The target is a pyridoxamine 5'-phosphate oxidase family protein from Lachnospiraceae.

Target sequence: MEYTEKYQEIVQKAYSIALATAIDNKANIRCVSSCFDPVRPSVIYFSTNRNMPKVTEFARNNEVAFTTVPAPADGHIHVRSQKATVHKSDFTIDELKDMFITQIPGFERTLEMAGRFLDVYEIHVKEAIVVLGPMQTGTVTF

Starting minibinder sequence: SEKFKESMEELMKALEEYLKKRGLDSEKTLKQLYAAFAAAINNGDDDAFDDIISFVQQVEAKR

Co-folded model of the target and the binder:
């Protein structure tokens, strides 16, 4: 109910998330630029260069964890999940460019500079935790 | 890995061309760009792609 709406607001507002992977019991983490389409509420999109180390990691183990990172003004408000998987999207970056440009500051320039190197990936979320403040934590299941 | 290194070298050339077309290819700027690519390749930096793109955006914003 309220947590599902808050999930979408937080995820759509977040244009950068911390994405964690694990290979052979070793964790790795990095930031990705992300965007959200409410038509597919369980999916978070991101793009990256197809030859980055993270893409090799997804191919070996696509189970991931992520968190939005609150700005100082947001306090502790965030969304996180440890029940999610990454998949290469059937959409190209050109097909989704308007959404990426709208939601990610500077993305039009990123496309001009390096768009030909980018593939689109999808985070498929099974369950997320939404934190709105002290004693205001909820679970969203997809 | 060899694919990562090759991809970063291709990106470096693309960003050189981008800067040249805009008259932003000063010797200082190109040296900073080359140093960033060398560091990224040496460290296997998973974030280097986005960081280097951000650097070029900052150079463009200052003109």
């Amino acid at each position: 109910m309220e947590y599902t709406e808050k999930y979408q607001e937080i995820v759509q507002k977040a244009y950068s998330i911390a994405l964690a992977t694990a290979i052979d019991n070793k964790a790795n983490i990095r930031c990705v630029s992300s965007c959200f389409d409410p038509v597919r509420p369980s999916v978070i999109y991101f793009s990256t260069n197809r030859n980055m180390p993270k893409v090799t990691e997804f191919a070996r183990n696509n189970e991931v964890a992520f968190t939005t990172v609150p700005a100082p003004a947001d306090g502790h408000i965030h969304v996180r999940s440890q029940k999610a998987t990454v998949h290469k999207s059937d959409f190209t970056i050109d097909e989704l460019k308007d959404m990426f440009i709208t939601q990610i500051p500077g993305f039009e320039r990123t496309l001009e500079m390096a768009g030909r190197f980018l593939d689109v990936y999808e985070i498929h979320v099974k369950e997320a935790i939404v934190v709105l403040g002290p004693m205001q934590t909820g679970t969203v299941t997809f | 890995s060899e694919k990562f290194k090759e991809s970063m070298e291709e990106l470096m050339k693309a960003l050189e061309e981008y800067l040249k077309k805009r008259g932003l290819d000063s010797e200082k700027t190109l040296k900073q760009l080359y140093a960033a690519f060398a560091a990224a390749i040496n460290n296997g930096d998973d974030d280097a792609f986005d960081d280097i793109i951000s650097f070029v955006q900052q150079v463009e914003a200052k003109r």

All structures and outcomes described here are predicted by a model, and none has been measured.

The first trial makes the replacement K3→R in helix 1 of the binder, where the lysine only grazes target N51. By the model, the variant is about as likely to bind as the starting design, which remains the parent sequence. Arginine keeps the positive charge and the same marginal contact, so the interface has little to respond to.

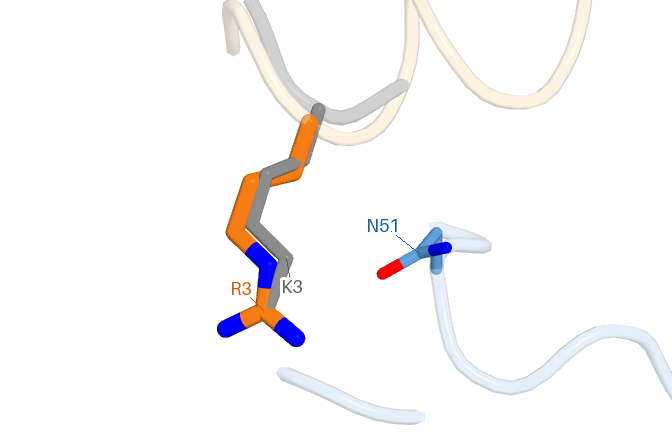
K3→R is shown beside target N51, with the old side chain in gray, the new one in orange and target residues in blue. Throughout, dashed lines are the polar contacts of just the one model drawn; the text goes by what most predictions agree on, which may be fewer bonds.

Trial 2 combines D46→N and F49→K. Binder D46, in a loop, forms salt bridges with target R30 and K54, packs against P53 and K54, and hydrogen-bonds with K54 through the backbone. Binder F49, in helix 3, rests against target N49, M52, A114, F117 and L118. The model finds this variant less likely to bind, and it is dropped. It has no reliably predicted pose, so its contacts cannot be read. Losing the acidic charge or placing lysine on a largely hydrophobic patch could each be responsible.

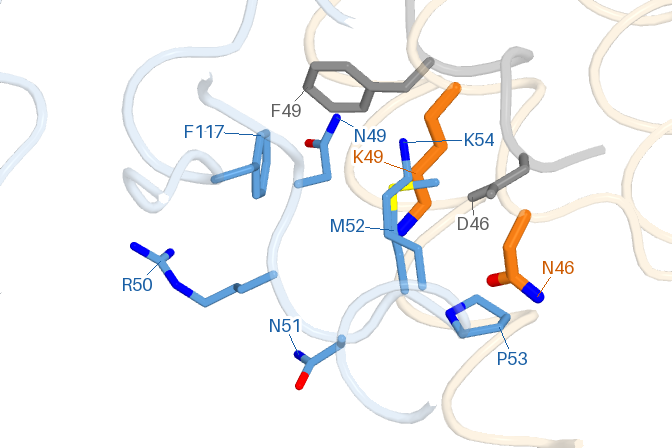
D46→N and F49→K are shown with target N49, M52, P53, K54 and F117.

Trial 3 pairs K3→R, beside target N51, with E10→D, which shortens a helix 1 glutamate lying against target F117. The modelled likelihood of binding is essentially unchanged, and the parent sequence stays. R3 still brushes N51 and D10 still reaches F117, suggesting that the shorter acid suffices here.

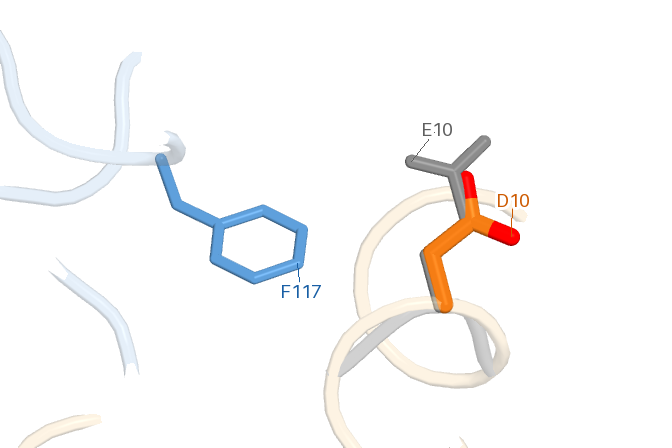
E10→D is shown with target F117.

In trial 4, L15→Y and Y18→F alter helix 1 residues that both contact target M113. The resulting design is less likely to bind, by the model, and is not kept. Y15 and F18 still meet M113, and F18 also touches target E112, but binder Q57 loses its contact with M113. A bulkier residue at 15 may disturb the packing around the methionine, or the hydroxyl at 18 may matter; the trial does not separate these possibilities.

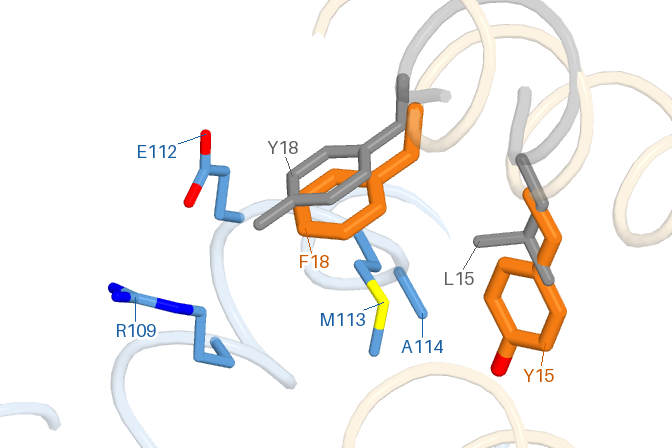
L15→Y and Y18→F are shown with target R109, E112, M113 and A114.

Trial 5 tests V56→E, at a helix 3 valine that also leans on target M113. The model rates the variant less likely to bind, so valine is retained. E56 forms a salt bridge with target R109, binder D50 gains one with target K54, and binder I52 now meets M113. In this shifted pose, however, binder F49 loses target N49, A114 and L118. The new charge pairs apparently fail to compensate for the loosened packing.

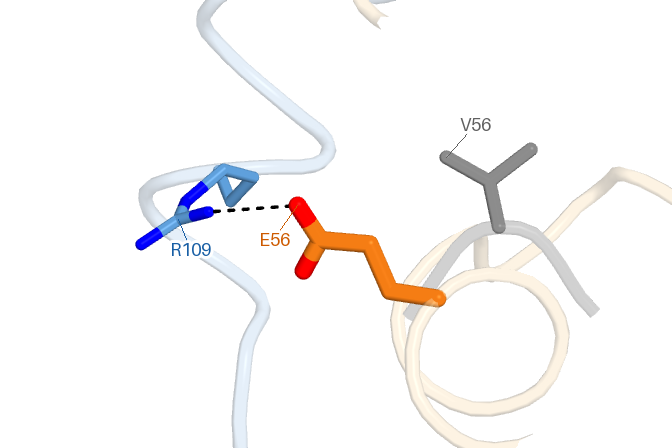
V56→E is shown with target R109, the old binder superimposed on the new pose.

Trial 6 introduces D46→W, replacing the loop aspartate that pairs with target R30 and K54. Binding becomes less likely in the model, and the replacement is discarded. Tryptophan lies against target P53 and E57, but the salt bridges and the hydrogen bonds with K54 are gone. A large neutral ring seems a poor substitute for a small acid beside these basic residues.

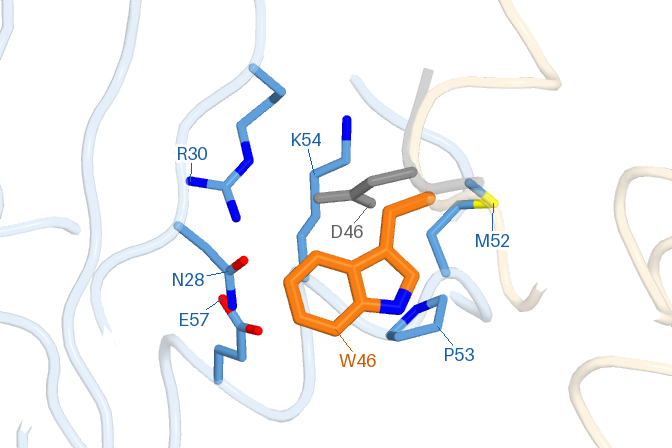
D46→W is shown with target N28, R30, M52, P53, K54 and E57.

Trial 7 makes K3→P, again at the lysine that skims target N51. By the model, the variant is neither more nor less likely to bind, and the parent sequence stands. Proline keeps the faint contact. Although it usually disrupts helices, it is probably tolerated here because the first turn of a helix does not need its backbone to donate a hydrogen bond.

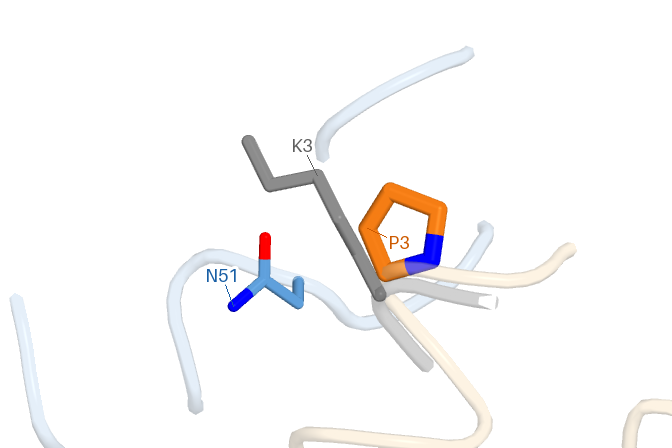
K3→P is shown with target N51.

In trial 8, A14→D replaces a helix 1 alanine that touches target F117. This design is more likely to bind, by the model, and becomes the parent sequence. D14 keeps the F117 contact and forms a salt bridge with target R116, as binder E10 now does too. The gain plausibly comes from offering negative charge to an arginine at the edge of the hydrophobic patch without giving up packing.

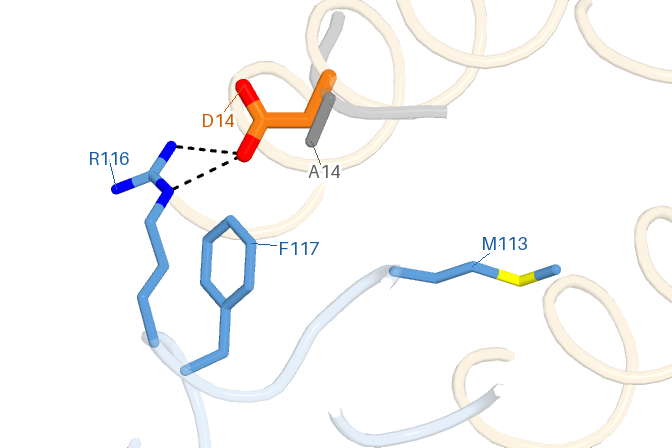
A14→D is shown with target M113, R116 and F117.

Trial 9 makes L11→F, one helical turn away, where the leucine sits against target F117. The model judges the variant more likely to bind than the parent sequence, and F11 is carried forward with D14. Phenylalanine holds on to F117 and also reaches target A114. Its larger ring probably fills space beside the small alanine that leucine leaves open.

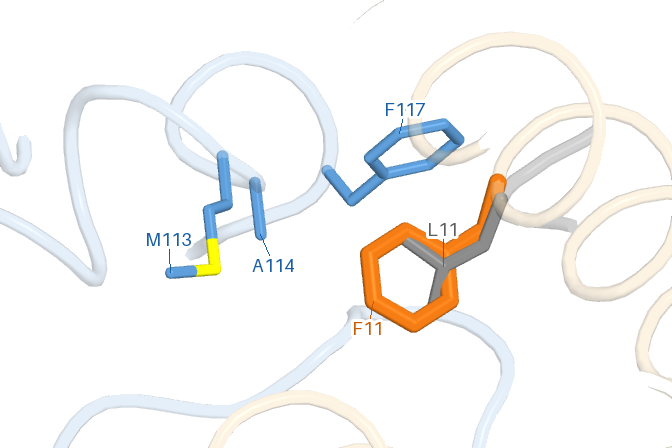
L11→F is shown with target M113, A114 and F117.

Trial 10 tests Q57→M in helix 3. The binder's glutamine hydrogen-bonds to the backbone of target G106 and, in the current parent sequence, contacts M113. The variant is about equally likely to bind, by the model, and is not adopted. Methionine gives up the hydrogen bond but lies along target G106, R109, T110 and M113, so broader packing may roughly offset the polar loss.

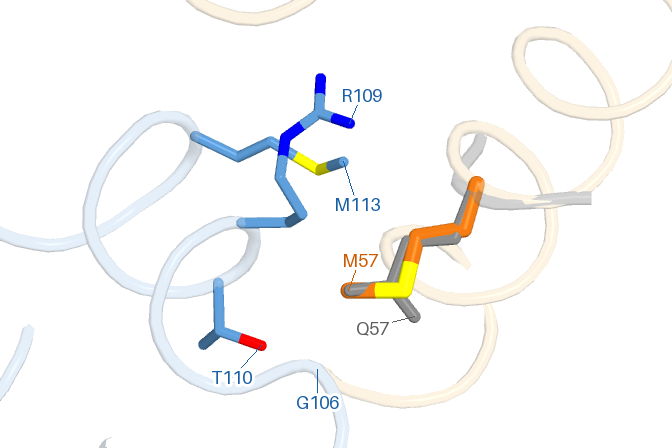
Q57→M is shown with target G106, R109, T110 and M113.

Trial 11 combines Q57→M, at that same glutamine, with F4→Y, at a helix 1 ring resting on target M52 and P53. The model sees no appreciable change in the likelihood of binding, and neither replacement is kept. M57 packs as in the previous trial, while Y4 reproduces the contacts of phenylalanine. The ring appears to do the work, with the hydroxyl adding no evident interaction.

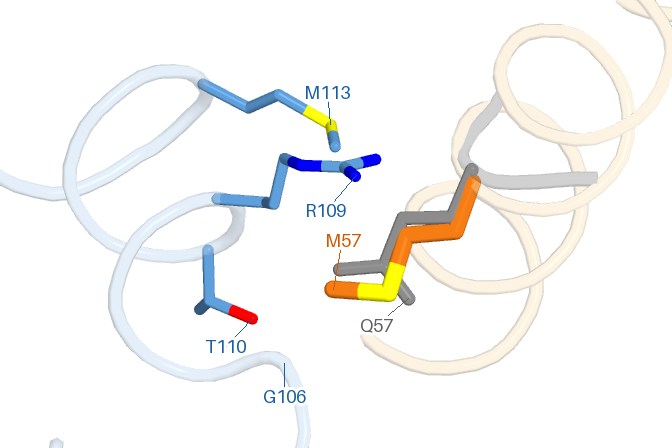
Q57→M is shown with target G106, R109, T110 and M113, in the variant that also carries F4→Y.

In trial 12, E60→Q neutralizes a helix 3 glutamate that forms a salt bridge with target R109. Binding remains about as likely in the model, leaving the parent sequence in place. Q60 makes only glancing contact with R109 and M113, while binder Y18 gains a hydrogen bond to target E112. Either the salt bridge contributes little or the new bond makes up for it.

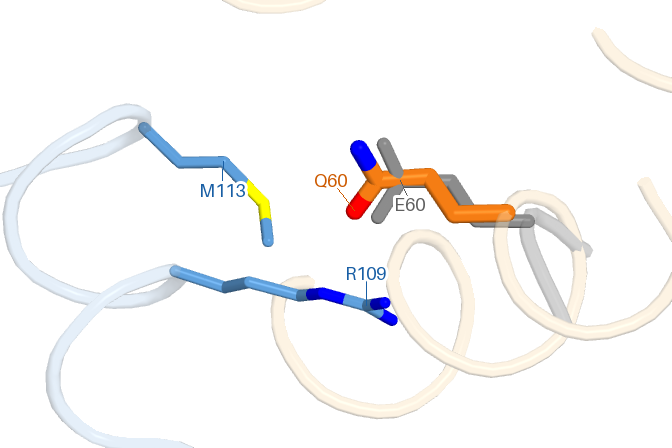
E60→Q is shown with target R109 and M113.

Trial 13 makes I53→A, trimming a helix 3 isoleucine that packs against target T110 and M113. By the model, this variant is far less likely to bind, and it is rejected. Alanine loses T110 and scarcely reaches M113. Removing the branched side chain probably leaves a cavity in the interface, and the size of the effect marks this position as a principal anchor.

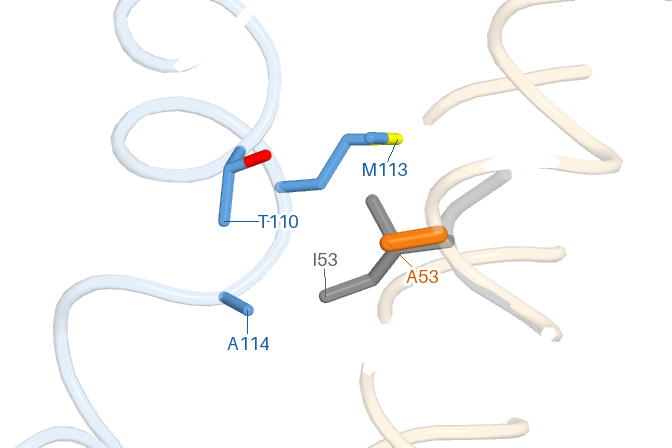
I53→A is shown with target T110, M113 and A114.

Trial 14 tests S7→A in helix 1, where the serine hydrogen-bonds to target N49 and touches N51. The model makes the variant less likely to bind, so serine stays. Alanine preserves the N51 contact but cannot form the hydrogen bond. Since the two side chains differ only by a hydroxyl, that bond is the likely source of the difference.

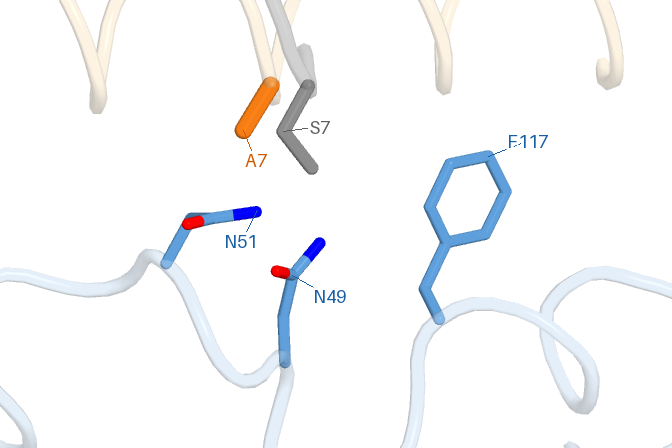
S7→A is shown with target N49, N51 and F117.

Trial 15 brings together E10→D and Q57→K. Binder E10 contacts target F117 and pairs with R116, while binder Q57 bonds to the backbone of target G106 and touches M113. The combination is more likely to bind, by the model, and becomes the parent sequence. D10 keeps F117 but gives up the salt bridge. K57 retains the G106 bond and, in place of the M113 contact, runs along target R109 and hydrogen-bonds to T110. Lysine's long chain and terminal amine may suit this site, but neither replacement is tested alone, and the earlier neutral result with D10 comes from a different background, so the credit belongs to the pair.

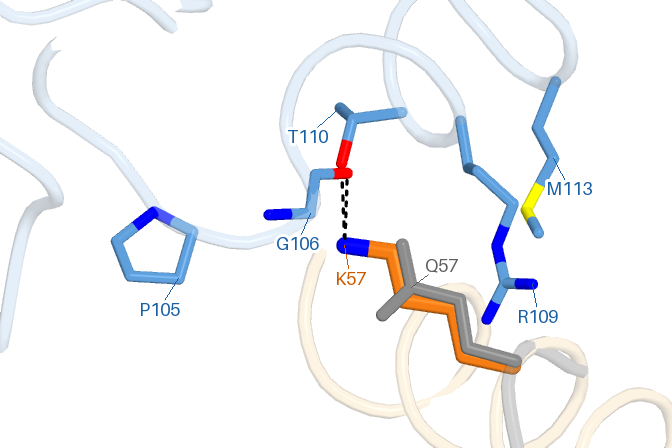
Q57→K is shown with target P105, G106, R109, T110 and M113.

Trial 16 combines F49→M and E60→R in helix 3. Binder F49 spans target N49, M52, A114, F117 and L118, and binder E60 pairs with target R109. The model finds this design far less likely to bind, and the parent sequence is retained. M49 loses M52 and L118, R60 places positive charge next to R109, and binder I53 loses a contact with target A114. Binder Y18 gains a hydrogen bond to target E112, and binder D46 no longer lies near the like-charged target E57, but these changes evidently do not compensate. Thinner packing and charge repulsion are both plausible causes, and their shares cannot be assigned.

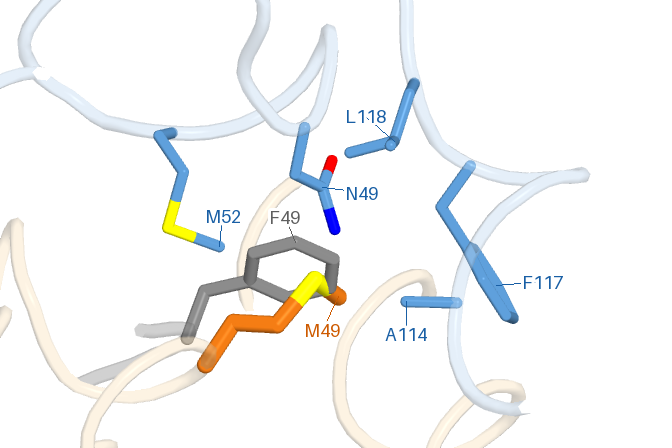
F49→M is shown with target N49, M52, A114, F117 and L118.

The best design is therefore that of trial 15, which carries E10→D, L11→F, A14→D and Q57→K. By the model, it is far more likely to bind than the starting design, and its interface is predicted with confidence.

Final minibinder sequence: SEKFKESMEDFMKDLEEYLKKRGLDSEKTLKQLYAAFAAAINNGDDDAFDDIISFVKQVEAKR

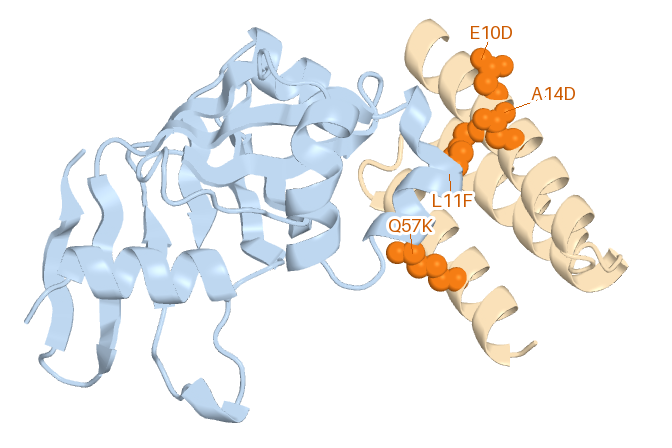
The final complex is shown with the target in pale blue, the binder in pale orange and the side chains that differ from the start as orange spheres.

Against this target, the predictions favor a well-filled hydrophobic center over target T110, M113, A114, F117 and L118. On the binder, this means a bulky aliphatic residue at 53, phenylalanine at 11 and a nonpolar residue at 56. F49, L15 and Y18 also appear worth keeping, although each is replaced only as part of a pair. Around this center, the predictions favor specific polar partners: a serine hydroxyl at binder position 7 for target N49, an acid at 14 for target R116, and an acid at 46 for target R30 and K54. Lysine at 57, bonding to target G106 and T110, is favored in combination with aspartate at 10. Binder position 3 is permissive, 4 accepts phenylalanine or tyrosine, and 60 accepts glutamate or glutamine.

The predictions argue against shrinking binder I53, removing the hydroxyl at 7, exchanging the acid at 46 for a large ring, or gaining a salt bridge at the expense of central packing. With less certainty, they also disfavor a charged or non-aromatic residue at binder position 49 and a positive charge at 60, facing target R109.